Mutating a minibinder against a YopX family protein

The binder covers a mixed surface on a YopX family protein from Paenibacillus oleatilyticus, where a short helix and the neighboring strands and loops present hydrophobic, polar and charged side chains. The binder is a helical miniprotein of 68 residues.

Target sequence: MRDYKFRGRRVDNNEWVYGNVLQTGYGTYIIPYQEYAGRLPQIKVHPETVGQYTGLRDSKRTKEYPNGQEIYGGDIFPPGTRTRGEVQIVCYDLELAKYKSVPLSLYNSNAGDGGWTGYSLNPYSEVIGNVWEHPHLLEEAKSQ

Starting binder: GKEEAMNAIFKKLSPKFDPKEINRKLQILKKSPLLDPFLDMLMRQIRRGKSPEKVMKSLSLAAEAAAQ

The predicted pose of the binder on its target:
Amino acid sequence: MRDYKFRGRRVDNNEWVYGNVLQTGYGTYIIPYQEYAGRLPQIKVHPETVGQYTGLRDSKRTKEYPNGQEIYGGDIFPPGTRTRGEVQIVCYDLELAKYKSVPLSLYNSNAGDGGWTGYSLNPYSEVIGNVWEHPHLLEEAKSQ
Amino acid sequence: GKEEAMNAIFKKLSPKFDPKEINRKLQILKKSPLLDPFLDMLMRQIRRGKSPEKVMKSLSLAAEAAAQ
């Protein structure tokens, strides 16, 4: 059974917080797993930054990430051989009800219309950023 | 196949848009290494009943991306 968890950027400092998500008429909040002074804090986040853990970890193997980085919606993978030297964005494909790795040109041509085409997530790749912290990675580069 | 998808896209768009412009964009797209996912995207829009205007906008954006 995969863990059900989310992330969002705090409205007060733009730092990531991870945990459960609470959506209300007054805003979107992340409830971290960790107790804080006997309370479950409800940390307000920018709703557009909320991403869900896909249930998959990448291939990074470091002291910090001995089992890989968790892959979330909005994460960015480096170019693959099939992607024409383009980065790929983790998007939820509503038609197939699964996460996809979407090359940048395809992401830009279908942005926000739901139903993402692209490739399956590659377990032998590493997350290099996300669309909120690394917008520079979403700029098309002239390359061969 | 790919030809069936391109024909379906043409048939969806040709009542509303200039056939020469549709074919020009399809030929640009055909040279892209990402042709298959672009065609899948457009065919999904057609199957979901999206308007010819929406499909043409997506085709135009895809062709612009492919031409770089």
């Amino acid at each position: 059974m995969r863990d059900y968890k989310f992330r969002g950027r705090r409205v007060d400092n733009n730092e990531w917080v991870y945990g459960n998500v609470l959506q209300t008429g007054y805003g979107t909040y992340i409830i971290p797993y960790q107790e804080y002074a006997g309370r479950l804090p409800q940390i307000k986040v920018h709703p557009e930054t909320v991403g869900q853990y896909t249930g998959l970890r990448d291939s990074k193997r470091t002291k910090e990430y001995p089992n890989g980085q968790e892959i979330y919606g909005g994460d960015i993978f480096p170019p693959g051989t099939r992607t024409r030297g383009e980065v790929q964005i983790v998007c939820y494909d509503l038609e197939l009800a699964k996460y996809k790795s979407v090359p940048l040109s395809l992401y830009n041509s279908n942005a926000g219309d739901g139903g993402w085409t692209g490739y399956s997530l590659n377990p032998y790749s590493e997350v290099i950023g996300n669309v909120w912290e690394h917008p520079h990675l979403l700029e098309e580069a002239k390359s061969q | 196949g790919k030809e069936e998808a391109m024909n379906a896209i043409f048939k969806k768009l040709s009542p509303k848009f200039d056939p020469k412009e549709i074919n020009r964009k399809l030929q640009i797209l055909k040279k892209s290494p990402l042709l298959d996912p672009f065609l899948d995207m457009l065919m999904r829009q057609i199957r979901r009943g999206k308007s010819p205007e929406k499909v043409m906008k997506s085709l135009s954006l895809a062709a612009e991306a492919a031409a770089q």

Nothing here is measured in a lab: the structures are modelled, and each effect is judged from the predicted interface.

Residues numbered up to 68 below are the binder's, and higher numbers are the target's. At the start, the binder's third helix lays P37, F38 and M41 against target L106, while R44 forms salt bridges with target D93 and E95. The preceding loop and the fourth helix add contacts alongside. Each trial is compared with the template, the best design so far.

The first trial, L34->E, ranks about the same as the starting design. The loop leucine rests on target P103 and Y119, whereas glutamate lies against R82 and makes a backbone hydrogen bond with Y119. Binder P33 and P37 lose their packing on R84 and L106. The new contacts may offset the lost ones, and the template stays.

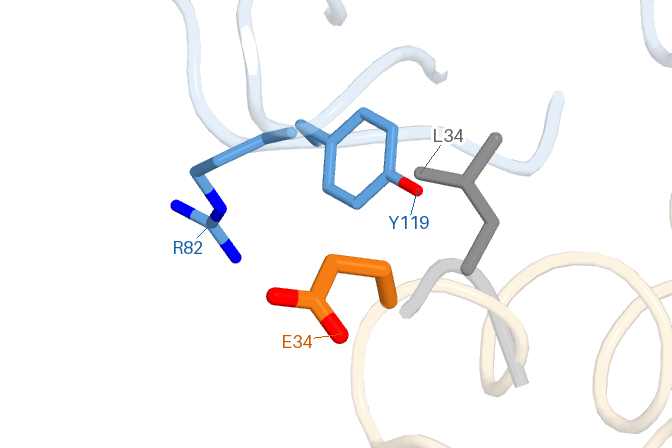
L34->E near target R82 and Y119, with the old binder laid onto the new pose, the old side chain in gray, the new one in orange and target residues in blue. Only one of the repeated predictions is pictured each time, with dashes for its possible hydrogen bonds; the discussion ignores those that don't recur across predictions.

K54->N, in the fourth helix, leaves predicted binding about level. Lysine lies against target D113, which the shorter asparagine only grazes. Binder S58 gains a hydrogen bond to the backbone of S109, but the mutation is not kept.

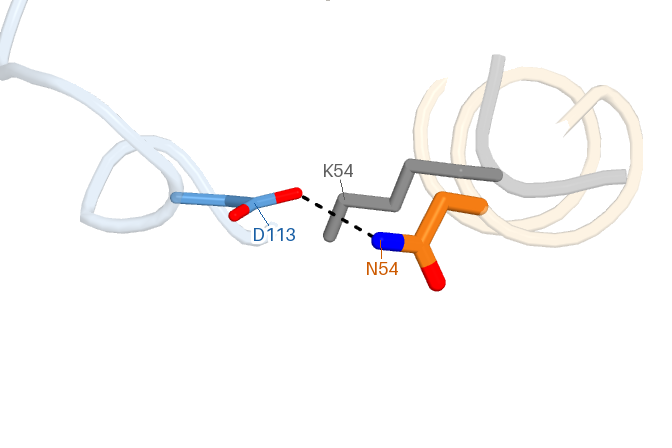
K54->N beside target D113.

With A65->S, the ranking hardly moves. Near the end of the fourth helix, alanine's backbone hydrogen bond to target R84 gives way to serine packing on S105. This small polar side chain seems tolerated, and the template is unchanged.

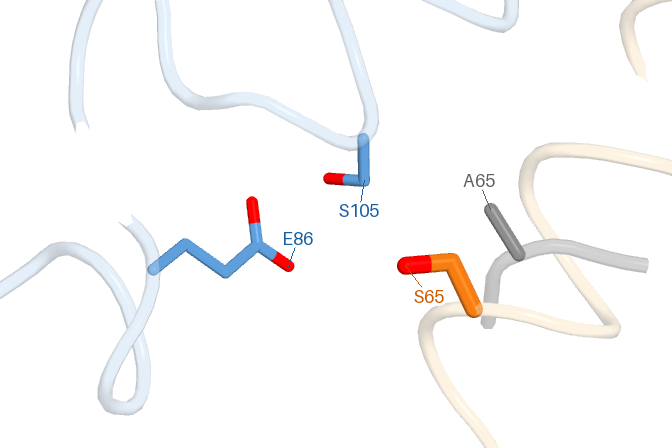
A65->S with target E86 and S105.

L34->H is computed to be neutral. Histidine keeps leucine's packing on target P103 and Y119, reaches T83, and hydrogen bonds to Y119 and the T83 backbone. Binder A66 loses its backbone bond to R84. The added polar contacts bring no net gain, so leucine stays.

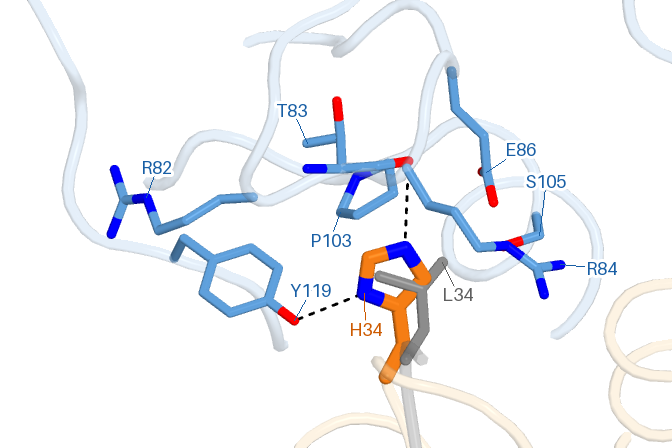
L34->H among target T83, P103, Y119 and their neighbors.

The pair L34->V and A66->L ranks level with the template and is set aside. The shorter valine holds target Y119 but not P103, and binder P37 slips off L106. At the end of the fourth helix, L66 only brushes S105, without alanine's backbone bond to R84.

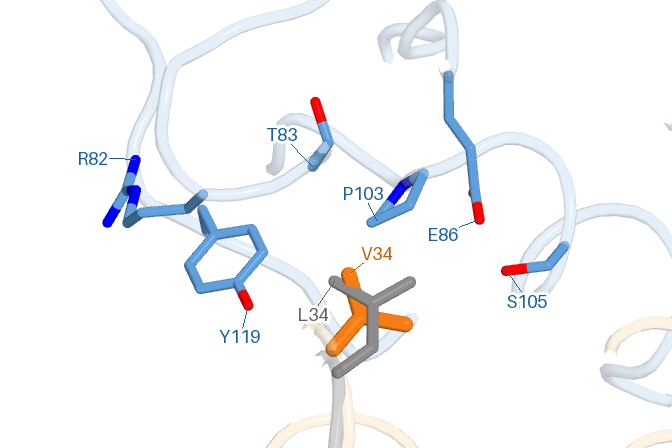
L34->V near target P103 and Y119.

R48->D makes little difference to predicted binding. This third-helix arginine only skims target E95 and the D113 to G115 loop, and aspartate makes no lasting contact. Binder Q45 gains a hydrogen bond to N110. The charge reversal probably matters little because the arginine is so loosely engaged, and it is not adopted.

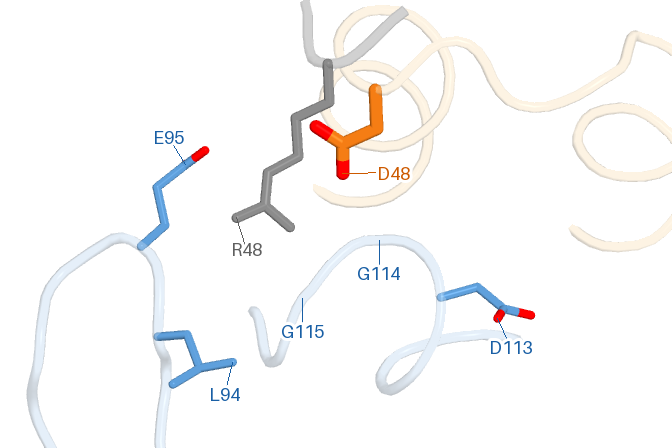
R48->D near target E95, D113, G114 and G115.

M41->R is predicted to bind far worse. Methionine sits in the middle of the interface, against target L106, S109 and N110. The variant has no reliable modelled arrangement, so its contacts cannot be read. A likely cause is the cost of burying a charge where a flexible, nonpolar side chain fits. Methionine stays.

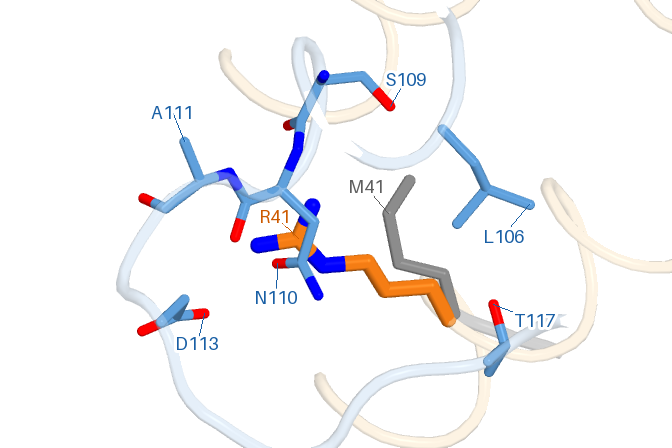
M41->R, with the variant laid onto the earlier design's pose, near target L106, S109 and N110.

Together, K54->E and Q68->R rank about the same as the template. Glutamate gives up lysine's contact with target D113, as like charges might. At the binder's C terminus, where glutamine only grazes R84, arginine makes a backbone hydrogen bond with it and a salt bridge with E140. The effects may cancel or both be small, and neither mutation is kept.

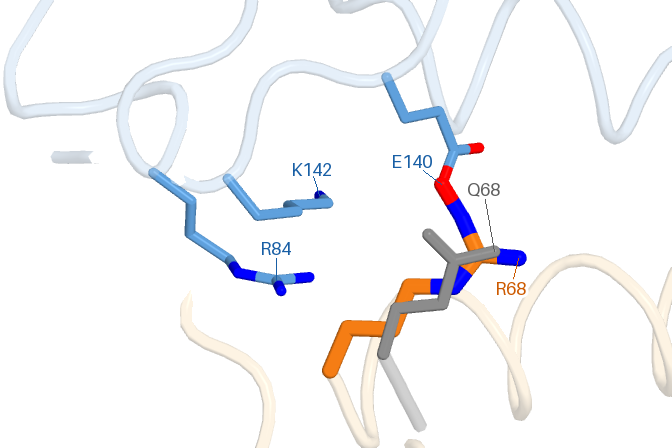
Q68->R with target R84, E140 and K142.

D40->G is computed to be neither favorable nor unfavorable. Removing this third-helix side chain nearly ends its contact with target T117. Binder Q45 and S58 gain hydrogen bonds to N110 and the S109 backbone, while the K50 salt bridge with D113 and the A66 bond to R84 disappear. The aspartate looks dispensable, though it remains in the template.

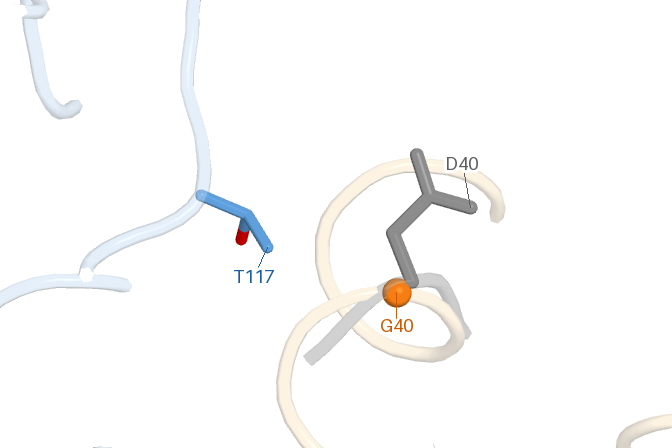
D40->G beside target T117.

For K11->A, predicted binding is essentially unchanged. Neither residue holds a contact with the target from this first-helix position, and the loss of the A66 backbone bond to R84 has no evident cost. The starting design is still the template.

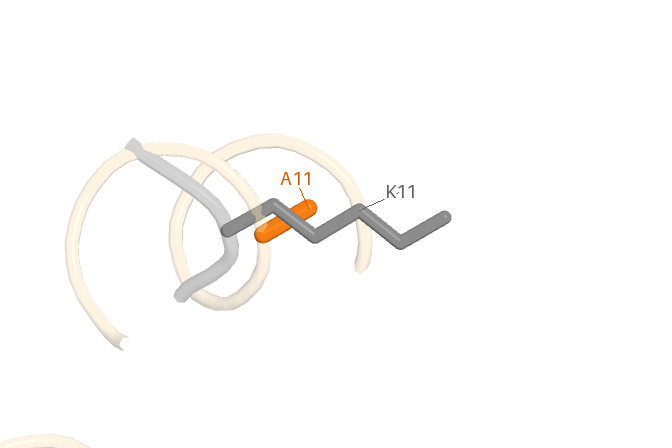
K11->A, with no target residue close enough to draw.

L59->F ranks better and becomes the template. Neither side chain at this fourth-helix position makes steady contact with the target. Nearby, binder K57 now packs on A111 and S58 hydrogen bonds to the S109 backbone, while A66 lets go of R84. The larger ring may reseat the helix through packing within the binder. The S58 bond also appears in neutral trials, however, so it cannot explain the gain alone.

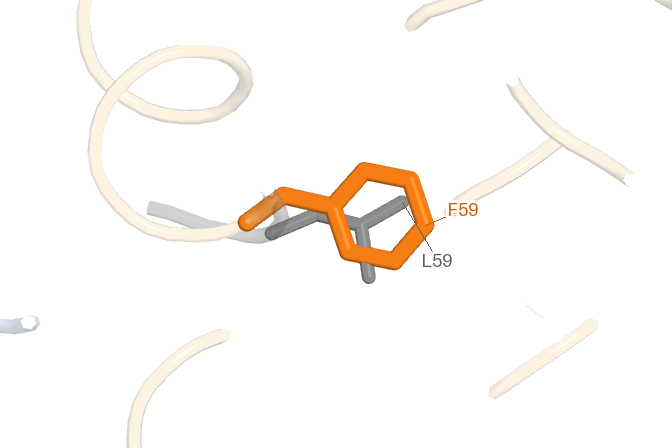
L59->F, with no target residue close enough to draw.

Combining L34->R with A65->D is computed to be strongly unfavorable, and both are dropped. In the template, L34 packs on target P103 and Y119, and A65 bonds to R84 through the backbone. The variant cannot be placed on the target with confidence. Arginine might be repelled by target R82 and R84, or aspartate might fit poorly, but the trial cannot separate the two.

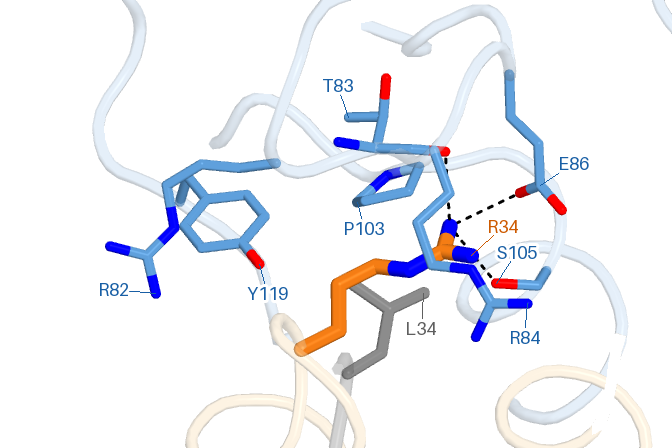
L34->R with target R82, R84, P103, Y119 and their neighbors.

F38->W with D40->S is predicted to bind worse. Tryptophan keeps phenylalanine's contacts with target S105 and L106 and extends to S109, while serine touches T117 as aspartate does. Binder P37 gains Y119, but M41 loses S109, and K54 and K57 lose A111. Since glycine is tolerated at 40, crowding by the larger ring is the likelier cause, though it is not tested alone. The template stands.

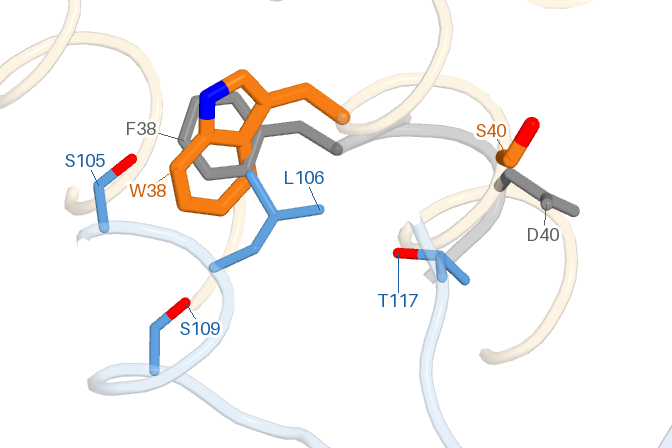
F38->W and D40->S with target S105, L106, S109 and T117.

P37->L is computed to be favorable and is carried forward alongside F59. In the third helix, proline packs on target L106 and makes a backbone hydrogen bond to T117. Leucine loses that bond but spreads across P103, L106, G118 and Y119, and binder D40 picks up a hydrogen bond to T117. The longer nonpolar side chain probably fills this hydrophobic patch more completely.

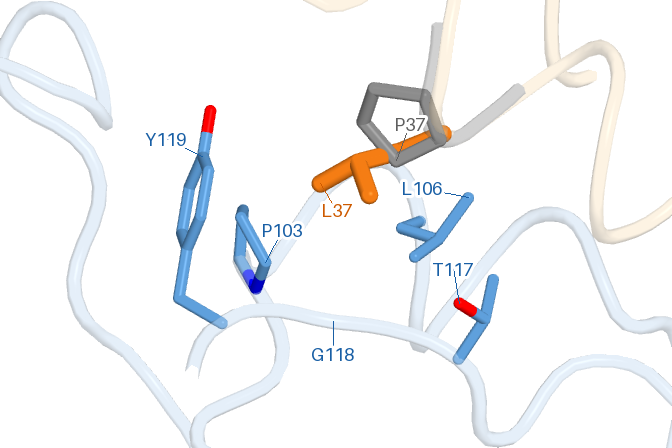
P37->L among target P103, L106, T117, G118 and Y119.

On this template, L34->F ranks worse and is discarded. Phenylalanine keeps target P103 but leaves Y119 for the more polar T83, R84 and E86, and binder M41 loses L106. Glutamate, histidine and valine all retain some contact with Y119 in the neutral trials on the earlier template. That suggests this ring fits poorly beside Y119 and disturbs the central packing.

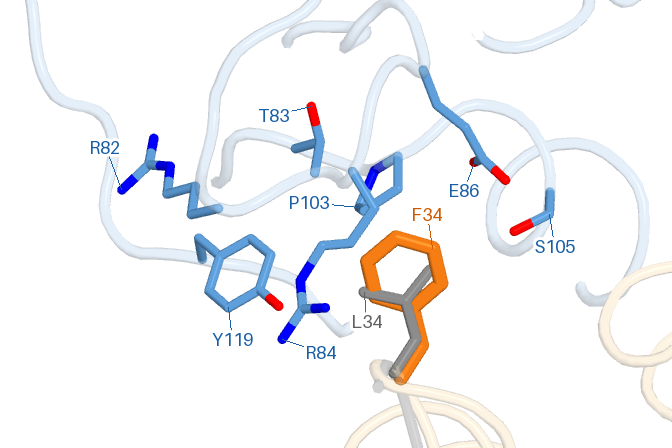
L34->F with target T83, R84, E86, P103 and Y119.

The ranking holds steady with L61->M. Both side chains rest on target S109 from the fourth helix, so a nonpolar residue of similar size appears to do the same job. Leucine is retained.

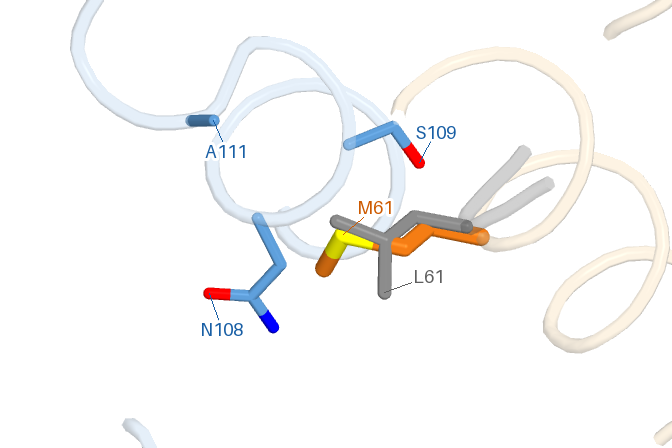
L61->M near target N108, S109 and A111.

K20->E and K50->Y together are predicted to bind better, and both enter the template. Position 20, in the second helix, has no steady target contact before or after. In the loop after the third helix, tyrosine replaces lysine's salt bridge to target D113 with a hydrogen bond and packs on W116. Binder R44 and Q45 also close onto W116, and L34 reaches L106, while D40 loses its bond to T117. Covering the tryptophan is a plausible source of the gain, but neither mutation is isolated.

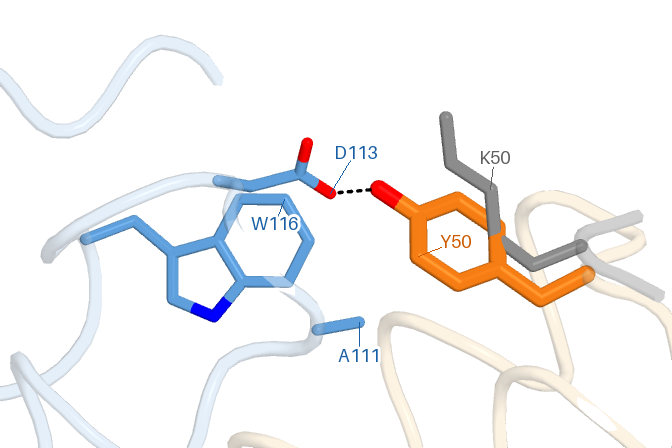
K50->Y with target A111, D113 and W116.

A65->T ranks far worse and is not kept. Alanine only brushes target S105 in this template, whereas threonine packs against it. Across the interface, binder R44 and Q45 leave W116 and Q45 loses its hydrogen bond to N110, despite new contacts from R48 to G114 and Y50 to D113. Serine is tolerated on the starting design, so threonine's branch may shift the helix, though the templates differ too.

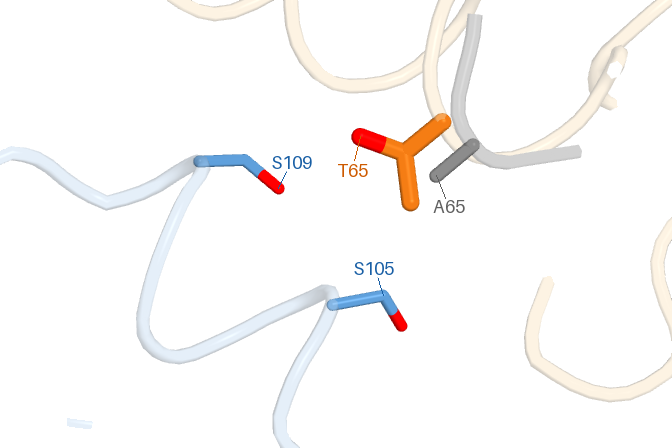
A65->T beside target S105 and S109.

The best design carries K20->E, P37->L, K50->Y and L59->F. It ranks far better than the start, and its interface is predicted with confidence.

Final binder: GKEEAMNAIFKKLSPKFDPEEINRKLQILKKSPLLDLFLDMLMRQIRRGYSPEKVMKSFSLAAEAAAQ

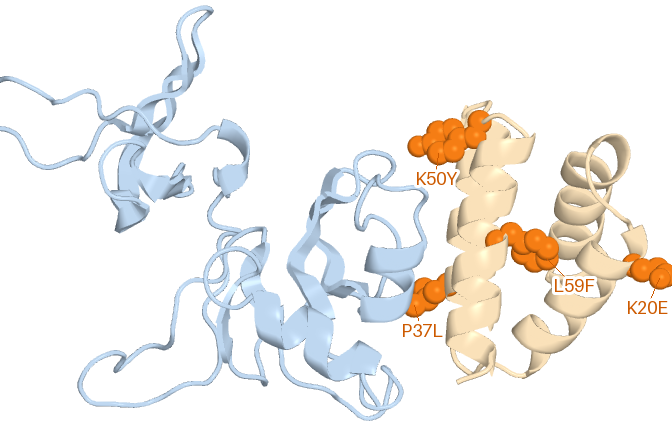
The final complex, with the target in pale blue, the binder in pale orange and side chains that differ from the start as orange spheres.

On this target, the predictions favor close-fitting nonpolar side chains over P103, L106 and Y119: leucine at binder positions 34 and 37, phenylalanine at 38 and methionine at 41. Leucine or methionine at 61 rests on S109, and phenylalanine at 59 seems to help indirectly. The best model also surrounds target W116 with R44, Q45, R48 and Y50, pairs R44 and R47 with the acidic D93 and E95 patch, and has hydrogen bonds from Q45, Y50 and S58. R44 and R47 are never varied, so their importance is inferred from contacts alone.

The predictions argue against arginine at 41, phenylalanine at 34 and threonine at 65, where alanine or serine is safer. They also disfavor L34->R with A65->D, and F38->W with D40->S. Positions 11, 40, 48 and 54 tolerate change in the starting design, and extra polar contacts around the rim bring no computed gain by themselves.